# Editing a nanobody against Cmr5

The target was Cmr5, a protein associated with the CRISPR type III-B/RAMP module, from a Candidatus Bathyarchaeota archaeon. Its site combined helices and loops, with hydrophobic side chains, charged ones and exposed backbone.

Target sequence, possibly one domain of the protein: MRVEELLAKILSKPSSPVEALMDRGAASLGDSYLNFAFSLAQSLEGGRPKGLRLDNRLLAEAVRKAGLRGKLPKRLSRRDIGGAAEALLAYAAAGGLLSTESLVERLRVKDRGKLVEALACLLKEAYRWLENAEG

Starting binder, a 119-residue nanobody: EVQLVESGGGLVQAGGSLRLSCAASGFTVSSYPMGWYRQAPGKQRVVVASIFLAGATNYANSVKGRFTISRDNAKNTVYLQMNSLKPEDTAVYYCARHNPIYPLEIDSWGQGTQVTVSS

A model of the two together, with the target as the first chain:
Amino acid sequence: MRVEELLAKILSKPSSPVEALMDRGAASLGDSYLNFAFSLAQSLEGGRPKGLRLDNRLLAEAVRKAGLRGKLPKRLSRRDIGGAAEALLAYAAAGGLLSTESLVERLRVKDRGKLVEALACLLKEAYRWLENAEG
Amino acid sequence: EVQLVESGGGLVQAGGSLRLSCAASGFTVSSYPMGWYRQAPGKQRVVVASIFLAGATNYANSVKGRFTISRDNAKNTVYLQMNSLKPEDTAVYYCARHNPIYPLEIDSWGQGTQVTVSS
């Protein structure tokens, strides 16, 4: 069974992309999932295992670069904005837009600016996909 | 050698139905996002329907409720069931395999099958 199929058993299709962005449970699971994918991506780039976490400042920057900040309530903390990114990508994985392998491959970048760009691109794709998704 | 072979097109009267098939070889359809696209005379090729790795589907607004994309993994085939056809659905229909890394991009196209809907 694919990881995406397991995620789909827990992450019900949201009624809108904004509901996905505001789903705190999806954000919590997405935090672990995204940091695993990021850690594996960076381990492959560096040639040795390491555990890493994407910080909320970097995630919030990616949300802004993706043009998604305006889709969110105005009074959110950086942590909540980062959580929105994590939730969105968890839903994209659950729906099978992205495999875990594809996500890892996209995050194999060394430069912080390029990492923000990669995350922003992933977020744009996920958001657009959810706008058009039907179950 | 990736190949996508569409079939099932033809001439049909408005209100009718057709089922398009896309037989895939060289890869497993369940491992890639897949889509149906169409190109009307003088127009650009546009998305009609897509199916993703966990079975989620997307549809163009003009076909929602009338068209259904599906796949049969045992036959390695993707389908487009087209109901309540309208003259504006007249086009060449293409099966496409999406890029697995950049899943909204297309990396392979079929040759196309003509669908003509007469009034």

All structures and outcomes here were computed, not measured in an experiment. Numbering runs sequentially along each chain, rather than following an antibody scheme.

The starting nanobody mainly used two binding loops. CDR2, including residues 52 to 58, lay against target G95, G96, L97 and S99 and reached toward the target's C-terminal end. CDR3, through residues 100 to 104, met target L97, L98, S102, E105, R106 and E125. A script chose the edits, applying each step to the best design so far.

## Step 1: T57→S and N58→G

The T57→S, N58→G variant was predicted to bind less tightly than the starting design. In CDR2, T57 had made a backbone hydrogen bond with target E134, while N58 rested on target N132 and A133 and bonded to the latter's backbone. Glycine removes that side chain and loosens a loop, which may have mattered, but the variant could not be placed reliably.

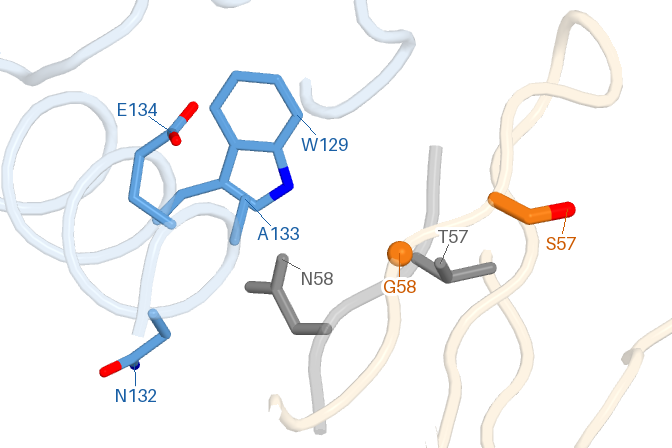
N58→G and T57→S near target W129, N132, A133 and E134, with old side chains gray, new ones orange and target residues blue. In every panel, a dashed line is a polar contact in that particular model; the text goes by what most predictions agree on, which may be fewer bonds.

## Step 2: S31→G, F52→I and I101→M

The predicted effect of S31→G, F52→I and I101→M was a large drop in binding. S31 in CDR1 had only grazed target R2, but F52 had leaned on target L97 and W129, and I101 on target S102, E105 and R106. Reshaping those two hydrophobic side chains may have spoiled the fit, though no dependable structure emerged to check.

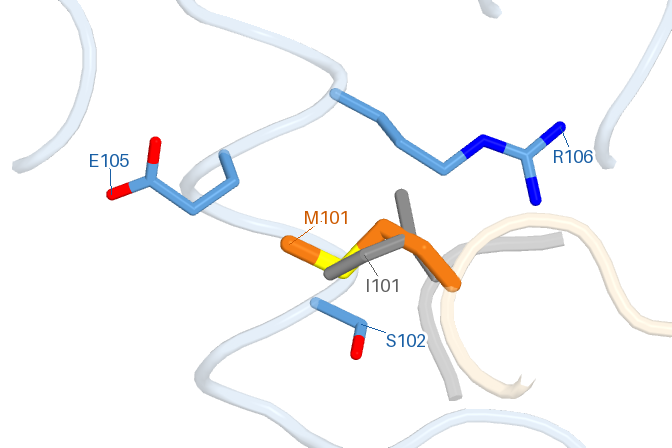
I101→M beside target S102, E105 and R106.

## Step 3: I101→V and Y102→R

What I101→V and Y102→R produced was much weaker predicted binding. Both original CDR3 residues had rested against target R106. Valine offers less surface than isoleucine, and arginine trades an aromatic ring for a charge, but the new contacts were uncertain and the two effects could not be separated.

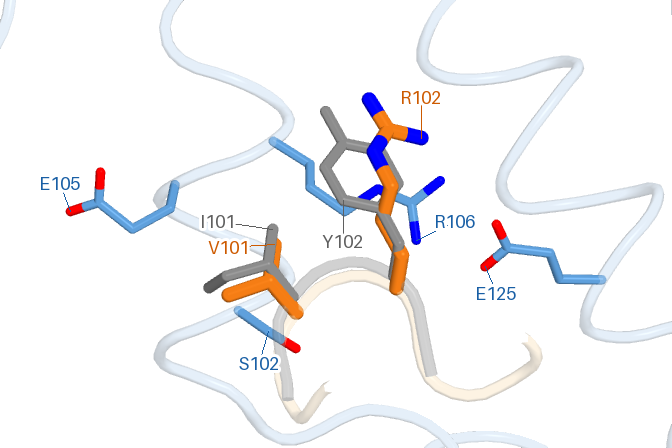
I101→V and Y102→R with target S102, E105, R106 and E125.

## Step 4: A54→S and Y102→N

With A54→S and Y102→N, the modelled binder engaged Cmr5 far less strongly than the starting design, which remained the best so far. A54 had touched target G95, and Y102 target R106. Both replacements offered less nonpolar contact, a possible reason the variant found no convincing position.

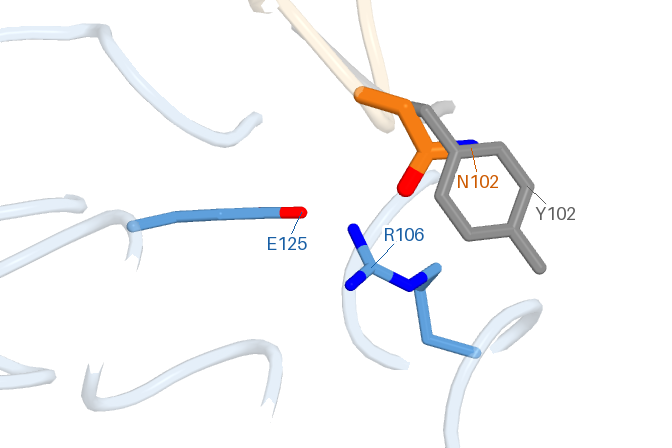
Y102→N near target R106 and E125, with the variant overlaid on the earlier pose.

## Step 5: L104→W

The L104→W variant was expected to bind more tightly than the starting design. At this CDR3 position, leucine had lain against target E125 alone. Tryptophan also reached target L97, R128 and W129, and hydrogen-bonded to the backbone of E125.

Its broad ring and hydrogen-bond donor probably suited a patch that leucine could only partly cover. Although binder A54 lost its contact with target G95, the edit was carried forward.

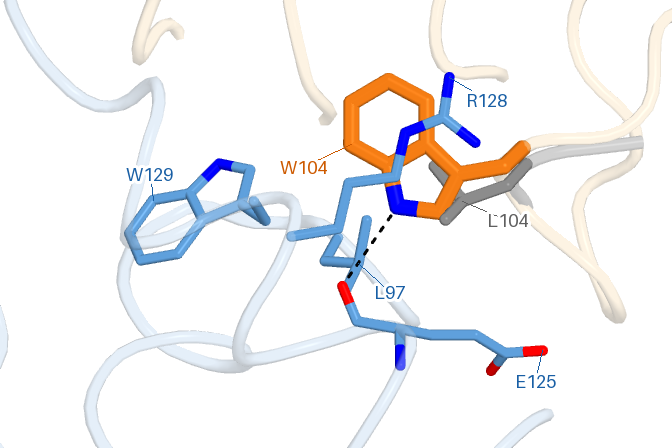
L104→W among target L97, E125, R128 and W129.

## Step 6: I101→F, Y102→K and P103→I

The combined effect of I101→F, Y102→K and P103→I was improved predicted binding, and all three were kept. F101 preserved the packing and backbone hydrogen bond with target R106 and added contact with target E105. K102 gave up the tyrosine's contact with R106 and merely brushed target C121 and E125. I103 retained target L97 and E125, lost L98, and gained a hydrogen bond from its backbone to E125. Proline lacks a backbone NH, so replacing it may have allowed that bond.

The whole binder also shifted. A54 gained contacts with target G96 and S99 and took over the backbone bond to G96 from L53, while F52 left target W129. No single edit could be credited.

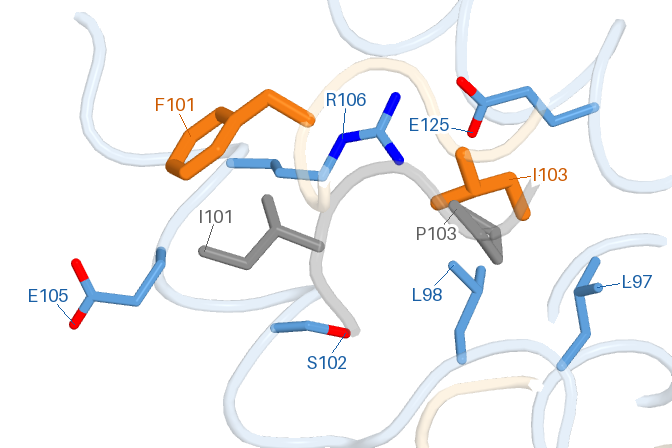
P103→I and I101→F with target L97, L98, S102, E105, R106 and E125.

## Step 7: L53→H, A56→V and N58→D

Together, L53→H, A56→V and N58→D produced far weaker computed binding, with no trustworthy placement. L53 and N58 had made only light contact, whereas A56 had nestled against target G96 and W129, sharing a backbone hydrogen bond with G96. A branched valine might have crowded that close approach, though the other edits could also have contributed.

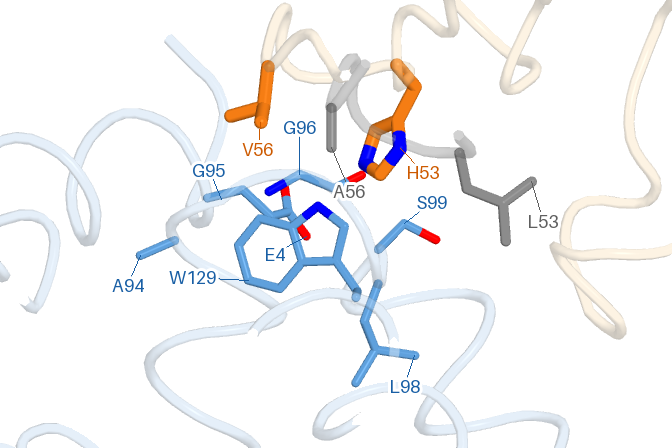
A56→V and L53→H near target G95, G96, L98, S99 and W129.

## Step 8: I103→E and W104→E

The I103→E, W104→E variant engaged the target far less strongly in the prediction than the best design so far. The original pair had covered target L97, E125, R128 and W129. Although their replacements could not be located reliably, two glutamates would remove much hydrophobic surface and bring negative charge toward target E125, both plausible costs.

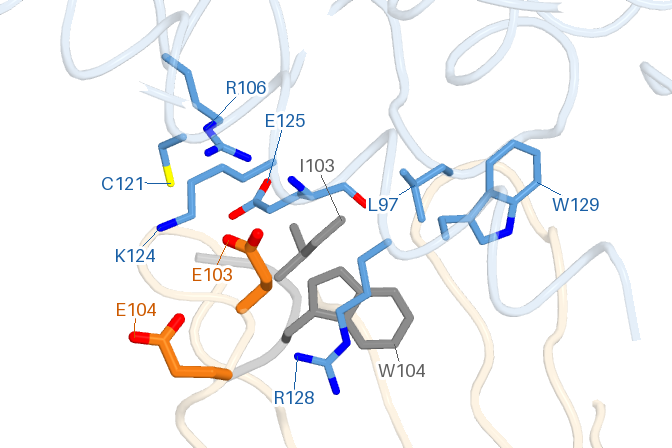
I103→E and W104→E overlaid on the earlier pose, near target L97, E125, R128 and W129.

## Step 9: F52→R, L53→M and N58→Y

The variant carrying F52→R, L53→M and N58→Y was predicted to bind much less tightly. F52 had rested on target L97, with L53 and N58 only skimming the surface. Charged arginine seemed a poor partner for that leucine, and tyrosine may have been too bulky at 58, but there was no clear bound structure to support either explanation.

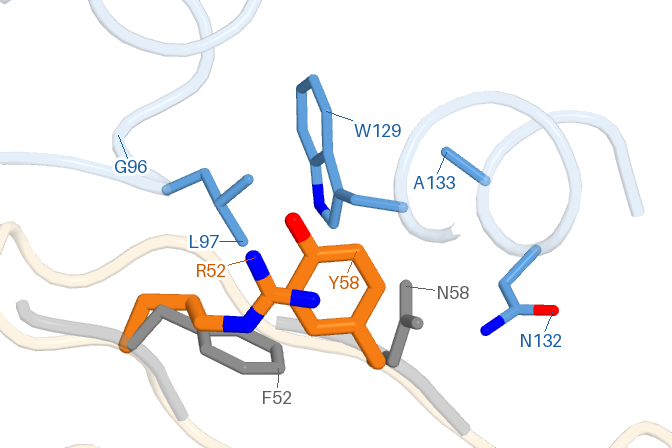
N58→Y and F52→R overlaid on the earlier pose, with target G96, L97, W129, N132 and A133.

## Step 10: K102→R

The effect of K102→R on predicted binding was negligible, so lysine stayed. Both side chains only grazed target C121 and E125, consistent with a peripheral position where one long, positive residue could stand in for another.

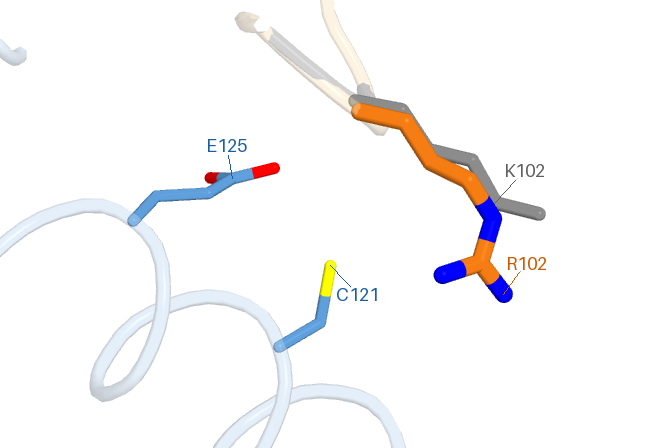
K102→R beside target C121 and E125.

## Step 11: L53→M and N58→L

What L53→M and N58→L produced was tighter predicted binding, and both entered the best design so far. M53 remained a light contact along target G96, L97, S99 and S102, now also brushing L98. Where N58 had skimmed target W129 and N132, L58 settled against both, along with A133.

Hydrophobic packing beside the tryptophan was the likelier source of the gain, though neither edit was tested alone. The result also suggested that methionine at 53 did not by itself explain step 9.

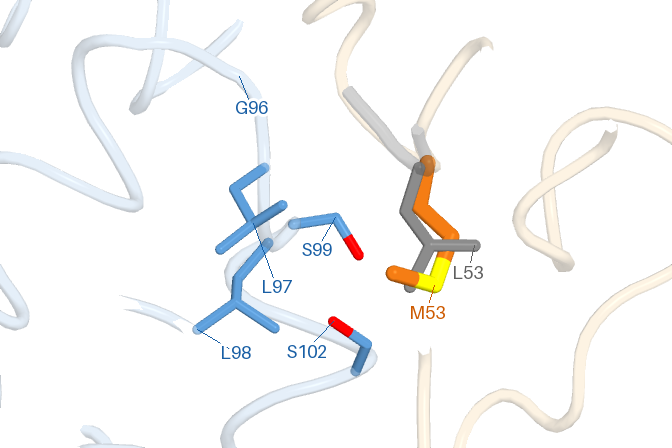
L53→M along target G96, L97, L98, S99 and S102.

## Step 12: A54→H

With A54→H, the modelled nanobody engaged Cmr5 far less strongly and had no well-defined position. Alanine had fitted against target E4, G96 and S99 while its backbone bonded to that of G96. A histidine ring probably needed more room than this close approach allowed.

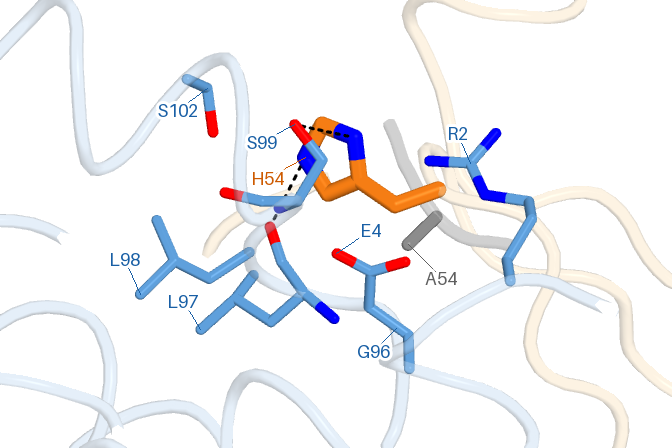
A54→H near target R2, E4, G96 and S99.

## Step 13: A54→L and F101→I

The A54→L, F101→I variant was expected to bind far less tightly than the best design so far. It enlarged the alanine beside target G96 and removed the ring lying on target E105 and R106. The new contacts were unclear, but earlier designs had accommodated isoleucine at 101, making crowding at 54 the stronger suspect.

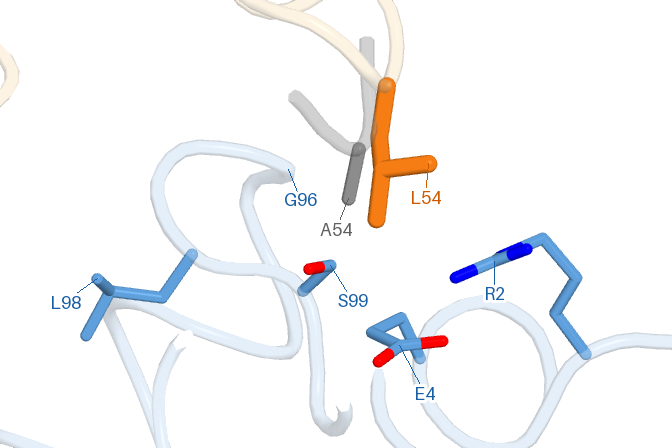
A54→L with target R2, E4, G96, L98 and S99.

## Step 14: H98→G

After H98→G, predicted engagement was comparable to that of the best design so far, and the edit was not kept. Neither residue at this CDR3 position touched the target consistently, which probably explained the indifference.

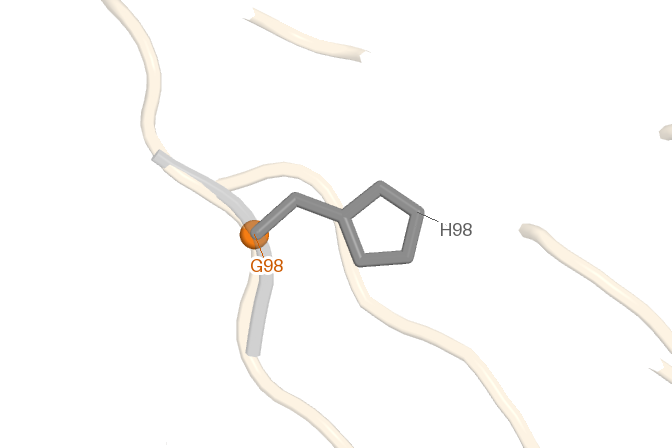
H98→G, with no target residue close enough to draw.

## Step 15: F52→L, A54→P and F101→S

Combining F52→L, A54→P and F101→S produced much weaker predicted binding and no credible placement. The edits removed the aromatic rings facing target L97 and target E105 and R106. Proline also constrains the backbone and cannot donate a hydrogen bond, so it may have disrupted the pairing with target G96. Any of these could have contributed.

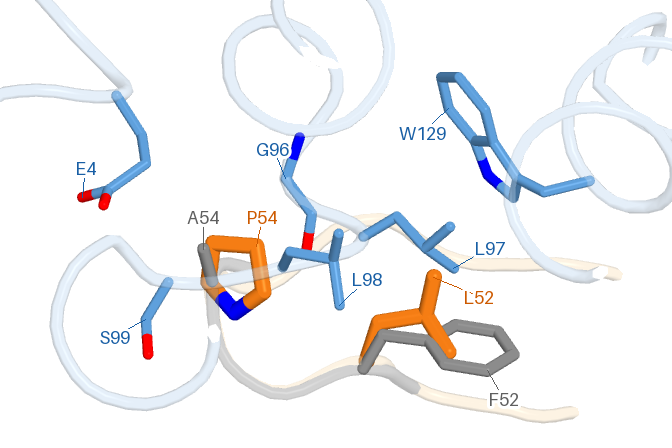
A54→P and F52→L overlaid on the earlier pose, near target E4, G96, L97, S99 and W129.

## Step 16: M53→W and K102→M

The M53→W, K102→M variant engaged the target far less strongly in the calculation. Both original residues had made only glancing contacts, and the new ones were unresolved, so contacts did not explain the loss. Tryptophan may have been too large beside the target loop from G96 to S99, or lysine's charge may have helped near target E125.

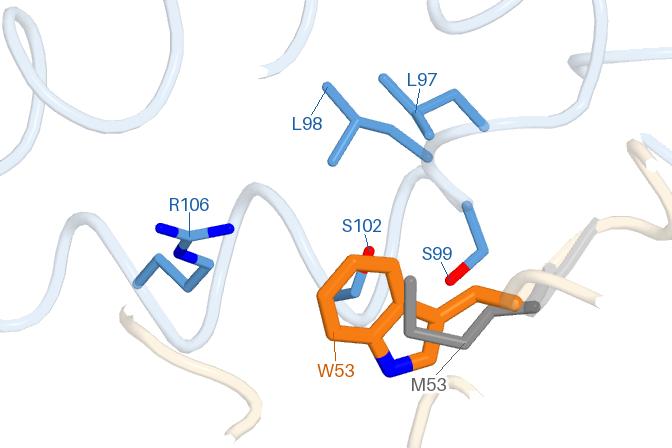
M53→W near target L97, L98, S99, S102 and R106.

## Step 17: A54→I

The A54→I variant was predicted to bind much less tightly, and its position on Cmr5 was uncertain. Like histidine, isoleucine added bulk where alanine had sat against target E4, G96 and S99. Similar losses from two chemically different single edits pointed to size as the problem.

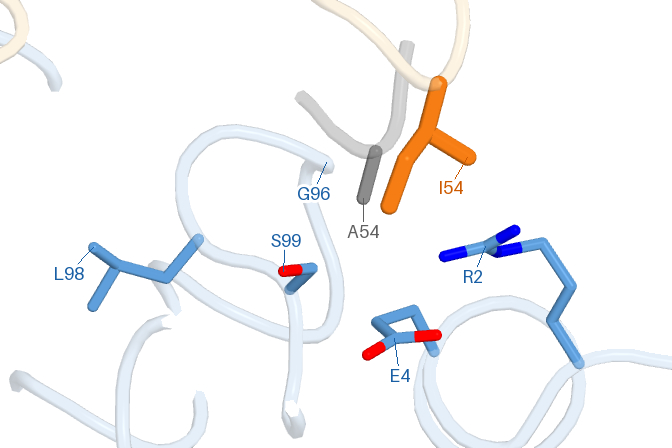
A54→I beside target R2, E4, G96, L98 and S99.

## The final design

The best design overall came from step 11 and was predicted to bind far better than the start. It carried L53→M, N58→L, I101→F, Y102→K, P103→I and L104→W, and its interface was modelled with confidence.

Final sequence: EVQLVESGGGLVQAGGSLRLSCAASGFTVSSYPMGWYRQAPGKQRVVVASIFMAGATLYANSVKGRFTISRDNAKNTVYLQMNSLKPEDTAVYYCARHNPFKIWEIDSWGQGTQVTVSS

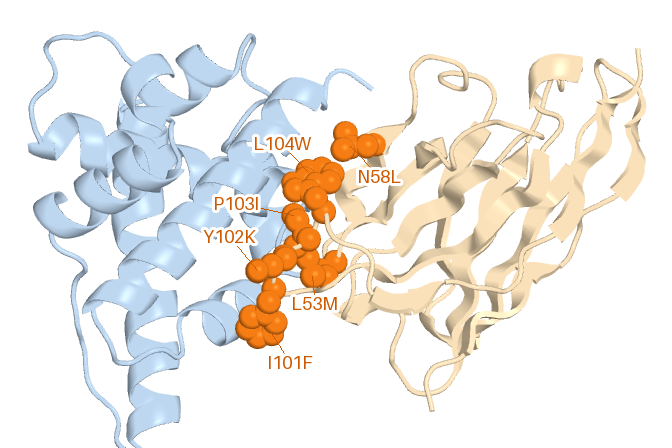
The final complex, with the target pale blue, the binder pale orange and side chains that differ from the start as orange spheres.

## What Cmr5 wants from a binder

In CDR3, the predictions favored large hydrophobic side chains supported by backbone hydrogen bonds. The clearest case was tryptophan at 104, against target E125, R128 and W129. Phenylalanine at 101 lay on target E105 and R106, and isoleucine at 103 on target L97 and E125, although their benefit was seen only as part of a group. Lysine and arginine served about equally at 102, as did histidine and glycine at 98.

In CDR2, they favored small residues flanked by hydrophobic ones. Binder A54, G55 and A56 all made backbone hydrogen bonds with target G96, while F52 covered target L97 and L58 met target W129, N132 and A133.

The predictions argued most directly against bulk at binder position 54. With less certainty, because the edits came in groups, they also disfavored acidic residues at 103 and 104, losing the aromatic ring at 52, and enlarging the alanine at 56.